How does a small helical protein hold on to a surface that is partly oily and partly bare backbone? The target here, a Rap1a immunity protein domain-containing protein, poses that problem. Its site combines helices bearing valine, alanine and tyrosine with loops whose peptide groups are available for hydrogen bonds, and a few charged side chains lie among them.

The target's sequence is MKKLLAALLFAASAASAQVTGNTLLDNIESNEYMLKSHALGYITGIFQFTRGTAHCSPDGVTFGQARDVVHNYLKIEPKYRHLDGYVIVVVVFGATWPCKGQI

The starting binder, 71 residues long, is QKRISAKQVEFFAQLMSSSPTSPSMAERMMRFLKRIRSRTGPSPEERAQDYKEYQGLLEAFLEDQAEQAAQ

Co-folded model of the target and the binder:
Amino acid sequence: MKKLLAALLFAASAASAQVTGNTLLDNIESNEYMLKSHALGYITGIFQFTRGTAHCSPDGVTFGQARDVVHNYLKIEPKYRHLDGYVIVVVVFGATWPCKGQI
Amino acid sequence: QKRISAKQVEFFAQLMSSSPTSPSMAERMMRFLKRIRSRTGPSPEERAQDYKEYQGLLEAFLEDQAEQAAQ
């Protein structure tokens, strides 16, 4: 009984933990500071972690600008909002801030 | 005119390989990288076209992800 309930709780938690484009958009636009802060933390974590690989934003780009770039894309492209938030964010950063290199 | 970084293209090829996607998306990105690497001294117009193709591949990846999620 307890082991079955624990397994069900883990399955439900995994499903509810997925951050999608819809989750990000709702949180960015929320009137609740906790939800806004969670969206900002999610976006800035990816922004910092992928800098130099997925994107090469200039040093002056702020966390607010990174959030605003993601926010604008989510607003204008509703057809992708159901996708994994990580995929949307990192693609947006890579398209927005190309890395200069030798090719 | 900016040139696209091989490191950045490789990042997205790896992302495409590790994501639930059609088998061809990572290959398309790697073929793009191989093609642009084989070129020496690209013109400003060729660099601009390469950048457009890169952005198109990223958009195609999102579209492919959206199709997979709908299935």
């Amino acid at each position: 009984m307890k082991k079955l309930l624990a397994a069900l709780l883990f399955a439900a938690s995994a499903a509810s933990a997925q951050v999608t484009g819809n989750t990000l958009l709702d949180n960015i636009e929320s009137n609740e500071y906790m939800l806004k802060s969670h969206a900002l933390g999610y976006i800035t974590g990816i922004f910092q972690f992928t800098r130099g690989t997925a994107h090469c934003s200039p040093d002056g780009v702020t966390f607010g600008q990174a959030r605003d770039v993601v926010h604008n894309y989510l607003k204008i492209e509703p057809k992708y909002r159901h996708l994994d938030g990580y995929v949307i964010v990192v693609v947006v950063f890579g398209a927005t801030w190309p890395c200069k290199g030798q090719i | 005119q900016k040139r696209i970084s091989a490191k950045q293209v490789e990042f997205f090829a790896q992302l495409m390989s590790s994501s639930p996607t059609s088998p061809s998306m990572a290959e398309r990105m790697m073929r793009f990288l191989k093609r642009i690497r084989s070129r020496t001294g690209p013109s400003p117009e060729e660099r601009a076209q390469d950048y457009k193709e890169y952005q198109g591949l990223l958009e195609a990846f999102l579209e492919d992800q959206a199709e997979q999620a709908a299935q």

Every structure and binding effect described here, however plausible, is computed rather than measured. Each variant is made from the best design so far, called the baseline, and compared with it.

Does changing Q to S at binder position 8 reduce affinity for the target? No, predicted affinity increases, and this variant becomes the baseline. In the first helix, Q8 reaches the backbone of target A54, G94 and C99 and rests against P98. Serine gives these up for a hydrogen bond to the backbone of target T53, while binder K7 gains contact with T53 and binder Q55 with target A95. A short polar side chain may let the helix settle more comfortably.

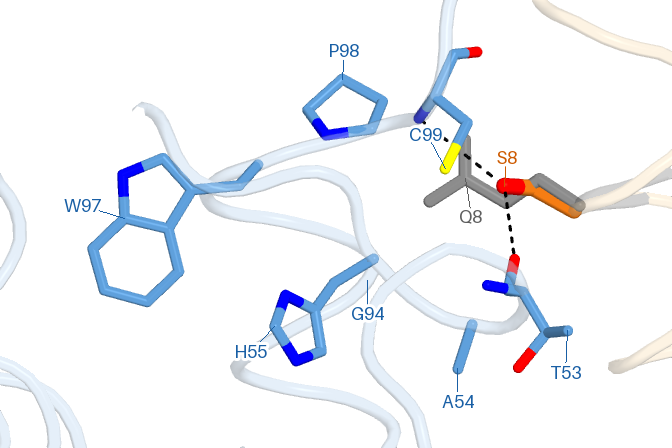
Q to S at position 8 near target T53, A54, G94 and C99, with the old side chain gray, the new one orange and target residues blue. Each close-up shows one of several predicted models, with close polar atoms joined by dashes; a bond that most other predictions lack is treated as absent in the text.

Is it true, as a colleague thinks, that changing S to Q at position 19 and Y to M at position 51 weakens binding? No, the variant is predicted to bind more strongly, and both changes join the baseline. Binder S19, in a loop, has no lasting contact, whereas glutamine reaches target V87. In the third helix, flexible M51 lies against target P98 and K100 as the tyrosine does. Binder L58 and L62 gain contacts, though binder Y54 loses its hydrogen bond to target G94. Neither change can be credited alone.

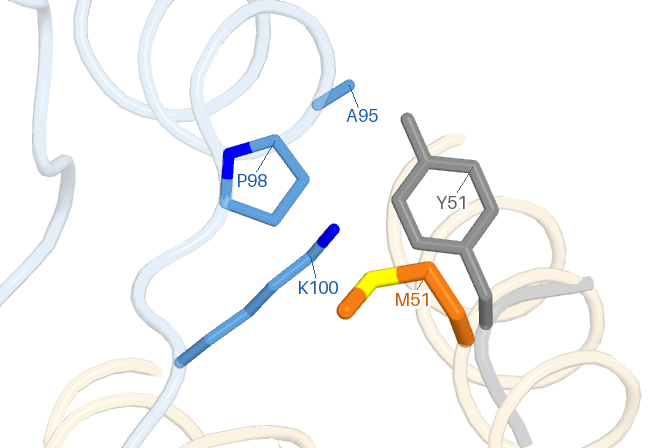
Y to M at position 51, with target A95, P98 and K100.

How does Q to K at position 55 look for binding? Unremarkable, with predicted binding unchanged, so the baseline stays. Binder Q55 hydrogen-bonds to the backbone of target A95, while lysine only grazes A95 and P98. That bond seems to be worth little, perhaps because water can replace it.

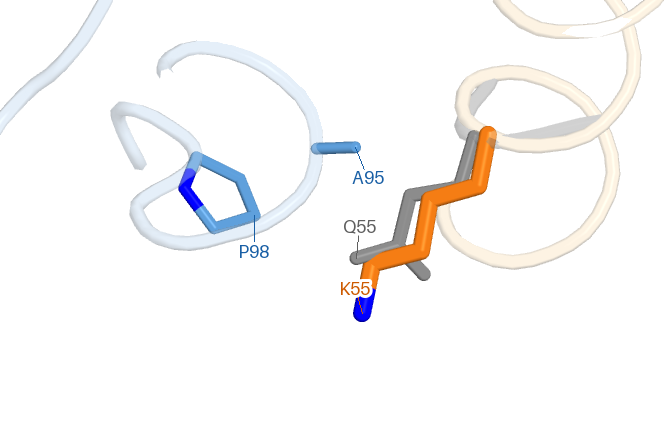
Q to K at position 55, with target A95 and P98.

Which way does affinity move with S to K at position 17? Nowhere in the prediction, and serine is kept. Neither residue makes sustained contact with the target from this spot in the first helix, so the added charge has no evident partner.

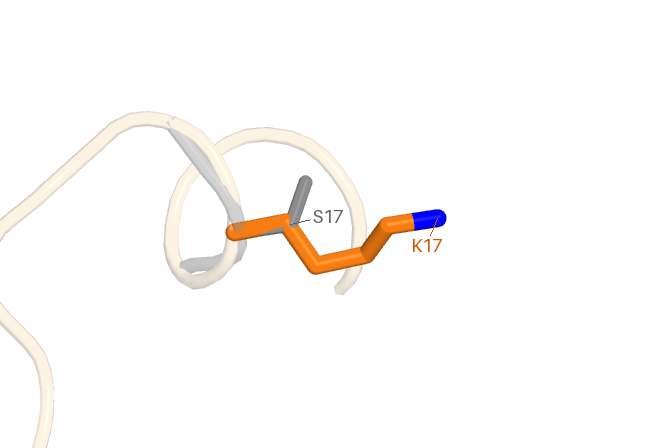
S to K at position 17, with no target residue close enough to be drawn.

Does K to E at position 2 reduce affinity? No, predicted affinity seems steady, and the baseline stands. Binder K2, in the opening loop, lies along target K100 and G101. Glutamate might be expected to attract K100, but it scarcely reaches it. Charges on a mobile, water-exposed end probably count for little.

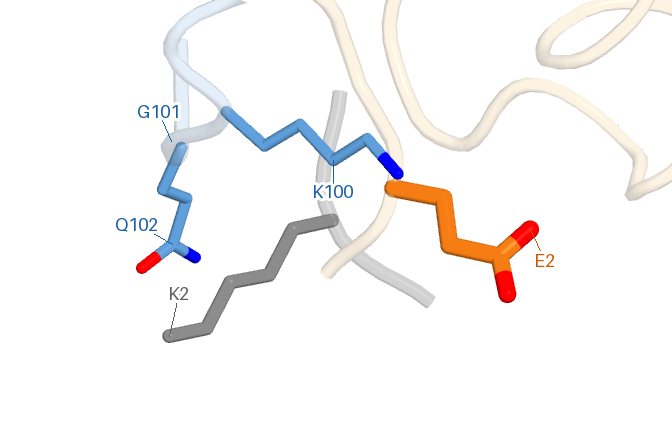
K to E at position 2, with target K100, G101 and Q102.

Is a colleague right that Q to L at position 65 makes a poorer binder? No, modelled binding is comparable, and the change is not adopted. Both side chains meet target L83 from the third helix. Leucine is the closer chemical match, but it finds no new partner, and binder L15 loses touch with target Y86.

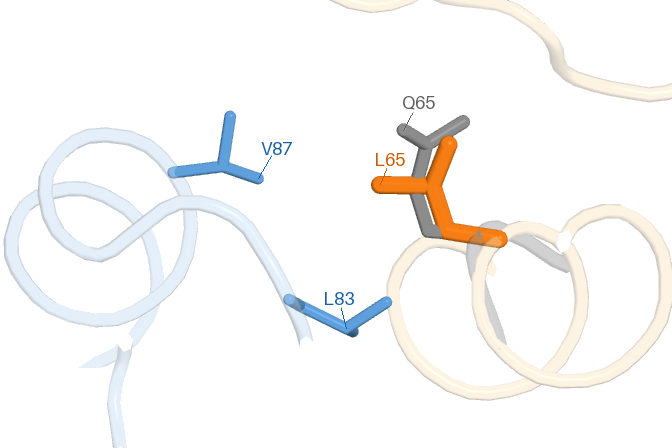
Q to L at position 65, with target L83 and V87.

How do F to Q at position 11 and A to E at position 69 look together? Very poor: predicted binding deteriorates sharply, and both are discarded. Binder F11 covers target T50, A54 and V90, while glutamine keeps no stable contact. Binder A69 only skims target H82 and L83, and glutamate presses against both. Losing a nonpolar cover could hurt, as could placing a charge beside leucine, but this pair cannot tell us which matters.

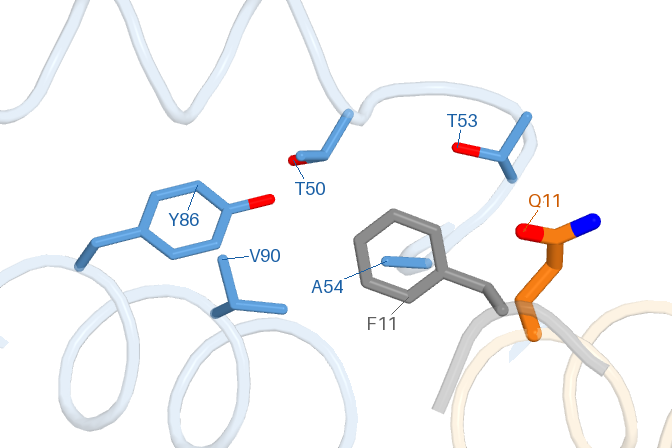
F to Q at position 11, with target T50, T53, A54, Y86 and V90.

In which direction does S to M at position 8 move affinity? Steeply downward in the prediction, so serine stays. Binder S8 bonds to the backbone of target T53, but the methionine variant has no reliable bound arrangement from which to read contacts. A long side chain with no hydrogen-bond donor plausibly fits badly among these peptide groups.

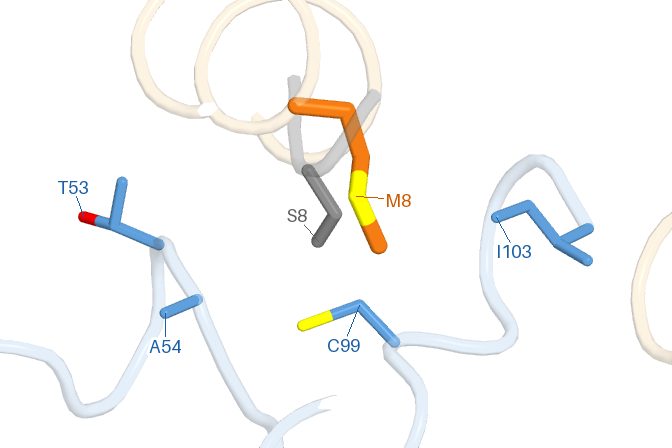
S to M at position 8, with target T53, A54, C99 and I103.

Do L to F at position 15 and Q to L at position 65 reduce affinity? No, computed affinity holds steady, and neither is kept. Binder L15, in the first helix, touches target Y86, and phenylalanine extends to V87 and V90 as well. Binder Q19 trades its contact with V87 for a hydrogen bond to Y86, while L65 stays against target L83. The ring seems to have room, but its wider coverage brings no net gain.

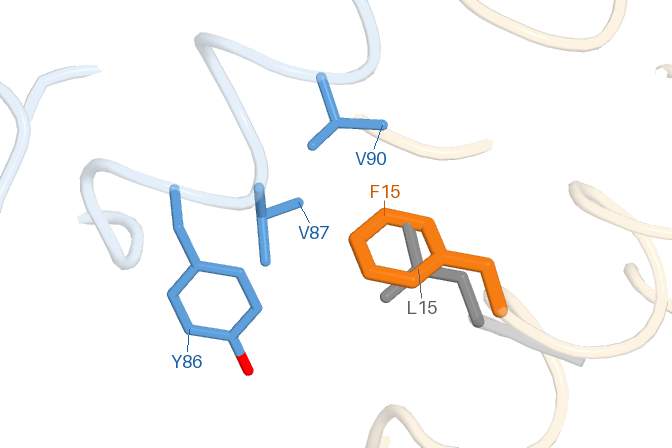
L to F at position 15, with target Y86, V87 and V90.

Does the variant with F to Y at position 12 and Q to L at position 65 bind more poorly, as a colleague suspects? No, predicted binding is comparable, and the baseline is unchanged. Tyrosine keeps binder F12's contacts with target A54, V90, V91 and G94 and adds a hydrogen bond to the backbone of V90. Binder L65 again meets target L83. The new bond may merely repay the cost of taking a hydroxyl out of water.

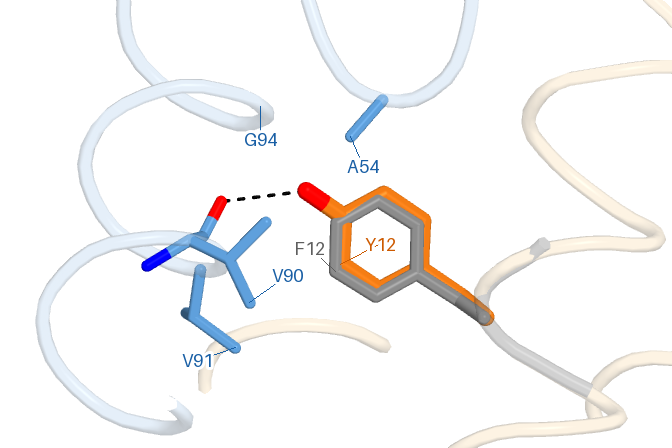
F to Y at position 12, with target A54, V90, V91 and G94.

What is the outlook for F to S at position 11? Unremarkable, with modelled binding about the same, so F11 stays. Serine gives up the ring's contacts with target T50, A54 and V90 and touches T53 instead. Binder F12 and L15 lose contacts, while binder R3, S8 and M16 gain some. The ring therefore looks dispensable. The earlier loss may owe more to glutamate at 69, or to glutamine specifically at 11.

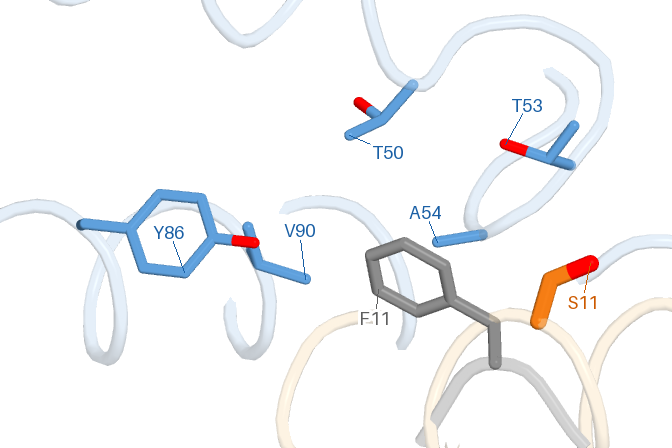
F to S at position 11, with target T50, T53, A54, Y86 and V90.

Where does affinity go with L to R at position 62? Far downward, by prediction, and leucine is retained. From the third helix, binder L62 nestles among target Y73, Y80, L83 and V91. With arginine, no trustworthy placement of the binder emerges. The likely reason is that this hydrophobic pocket cannot accommodate a long, charged side chain.

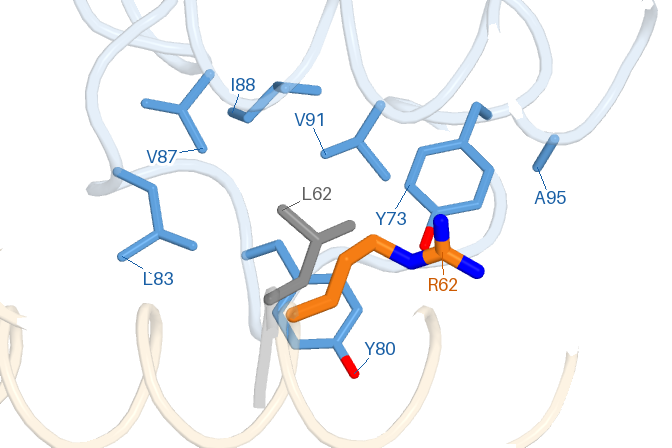
L to R at position 62, laid onto the baseline's pose, with target Y73, Y80, L83 and V91.

Do L to F at position 15 and Q to K at position 55 lower affinity? No, predicted affinity seems level, and neither is carried forward. Binder F15 again spreads across target Y86, V87 and V90, and K55 again lacks the hydrogen bond to target A95. Binder Y54 regains its bond to the backbone of target G94. As before, both positions appear tolerant.

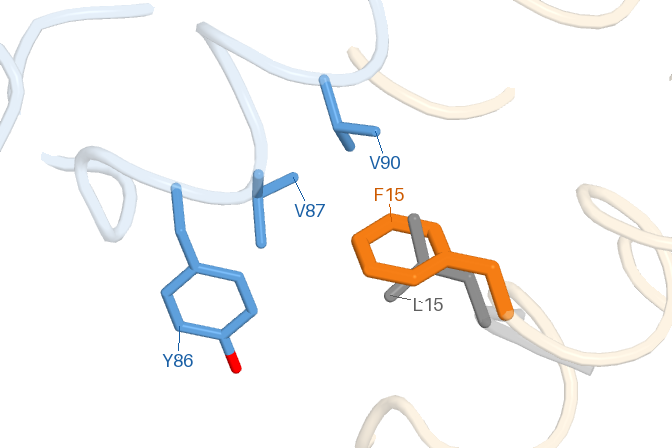
L to F at position 15, with target Y86, V87 and V90.

Is it true, as a colleague thinks, that L to F at both positions 58 and 62 weakens binding? Yes, the predicted loss is large, and both leucines stay. Binder F58 adds target V91 to the leucine's contacts with G94 and A95, and F62 adds target I88 in its pocket. However, binder E59 loses its hydrogen bond to target Y73, and binder Q19 leaves target V87. The rings, a helical turn apart, may crowd the interface despite touching more of it.

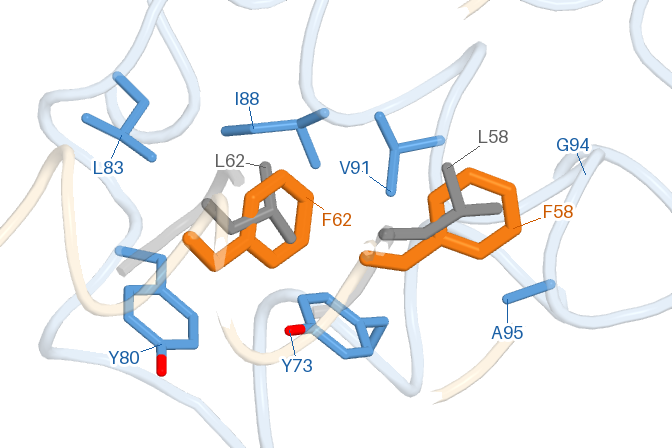
L to F at positions 58 and 62, with target Y73, Y80, L83, I88, V91, G94 and A95.

How do F to I at position 12 and A to I at position 66 look? Unremarkable, with computed binding unchanged, so the baseline stands. Binder I12 only brushes target V90, giving up the ring's broad contact. Binder I66 reaches beyond target Y80 to K79, H82 and L83. A loss and a gain may cancel, though neither is tested alone. The bond from binder E59 to target Y73 disappears here too, so its loss need not be costly.

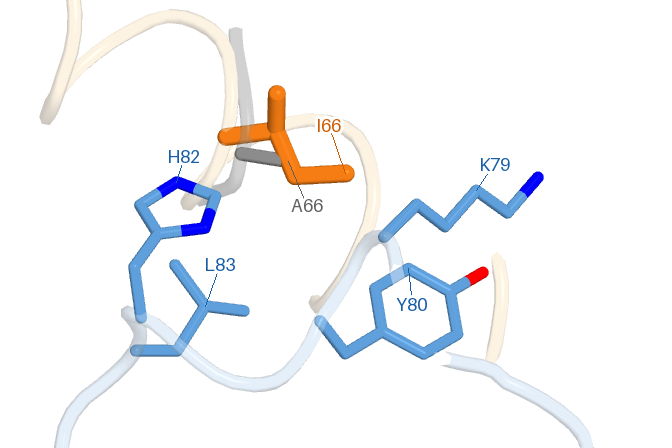
A to I at position 66, with target K79, Y80, H82 and L83.

Which way does affinity move with S to N at position 8 and F to I at position 11? Sharply downward in the prediction, and both are dropped. Binder N8 keeps the backbone bond to target T53 and adds bonds to A54 and C99. Binder I11 touches target T53 and A54 but leaves T50 and V90, and binder L15 and L62 lose target Y86 and L83, respectively. Position 8's sensitivity makes asparagine a suspect, but isoleucine could also be responsible.

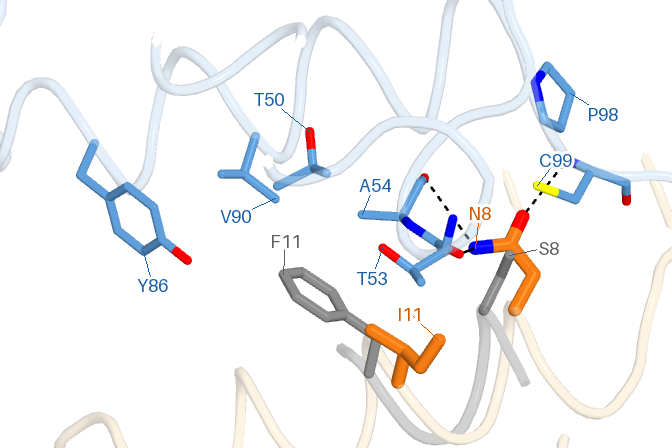
S to N at position 8 and F to I at position 11, with target T50, T53, A54, V90 and C99.

Does E to K at position 63 reduce affinity? No, predicted affinity seems steady, and glutamate stays. Binder E63 forms a salt bridge with target K79 in the starting design, but in the baseline it is only loosely near K79 and Y80. Lysine just grazes Y80, so the reversal probably has little to disrupt.

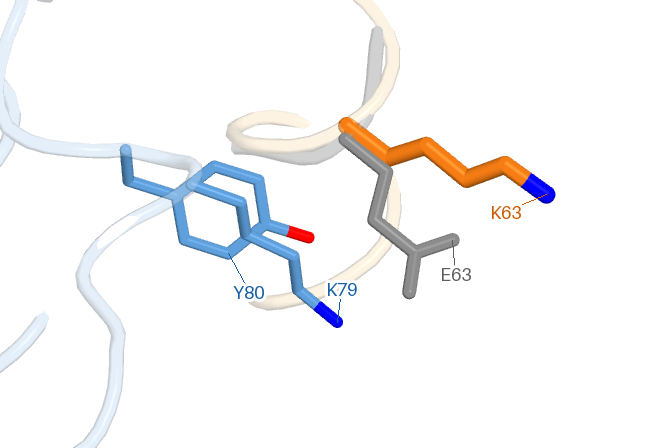
E to K at position 63, with target K79 and Y80.

Is a colleague right that L to F at position 58 alone gives poorer binding? Yes, predicted binding is weaker, and leucine stays. The ring adds target V91 to G94 and A95, while binder M51 loses target K100 and binder K2 loses target G101. Extra bulk may prop the helix away from this shallow surface. The loss is smaller than with both rings, suggesting that F62 adds harm in that pair.

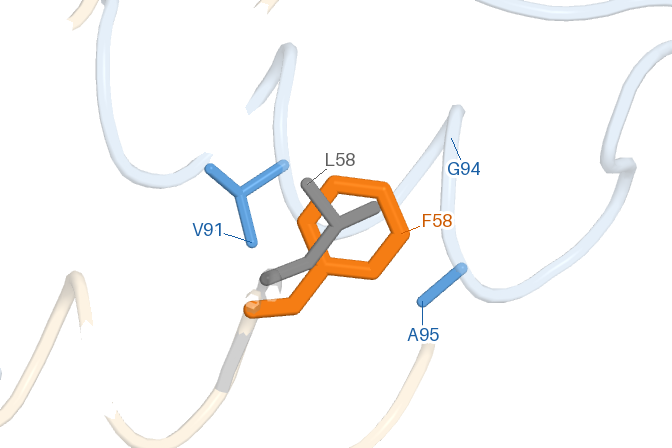
L to F at position 58, with target V91, G94 and A95.

The best design carries Q to S at position 8, S to Q at position 19 and Y to M at position 51. It is predicted to bind better than the start, with a confidently modelled interface.

Its sequence is QKRISAKSVEFFAQLMSSQPTSPSMAERMMRFLKRIRSRTGPSPEERAQDMKEYQGLLEAFLEDQAEQAAQ

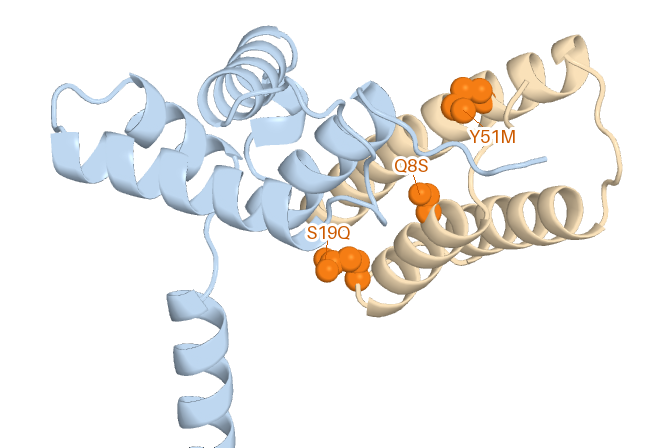
The final complex, with the target pale blue, the binder pale orange and the side chains that differ from the start as orange spheres.

What, then, does this target want? The predictions favor a small polar residue at binder position 8, with serine bonding to the backbone of target T53. They favor leucine at 62 in the pocket of target Y73, Y80, L83 and V91, and leucine at 58 over target G94 and A95. Glutamine at 19 and methionine at 51 are favored as a pair.

Around these, binder F12 and F61 cover the target's valine-rich helix, binder E59 bonds to target Y73 and Y80, and the backbone of binder R3 and S5 pairs with target G101 and C99. Their individual worth is not established. Binder positions 2, 15, 17, 55, 63 and 65 tolerate the substitutions tried, and 11 accepts serine.

The predictions argue against methionine at 8, arginine at 62 and phenylalanine at 58, especially alongside another at 62. They also disfavor Q11 with E69, and N8 with I11. On this surface, a side chain's fit appears to matter more than how much of the target it touches.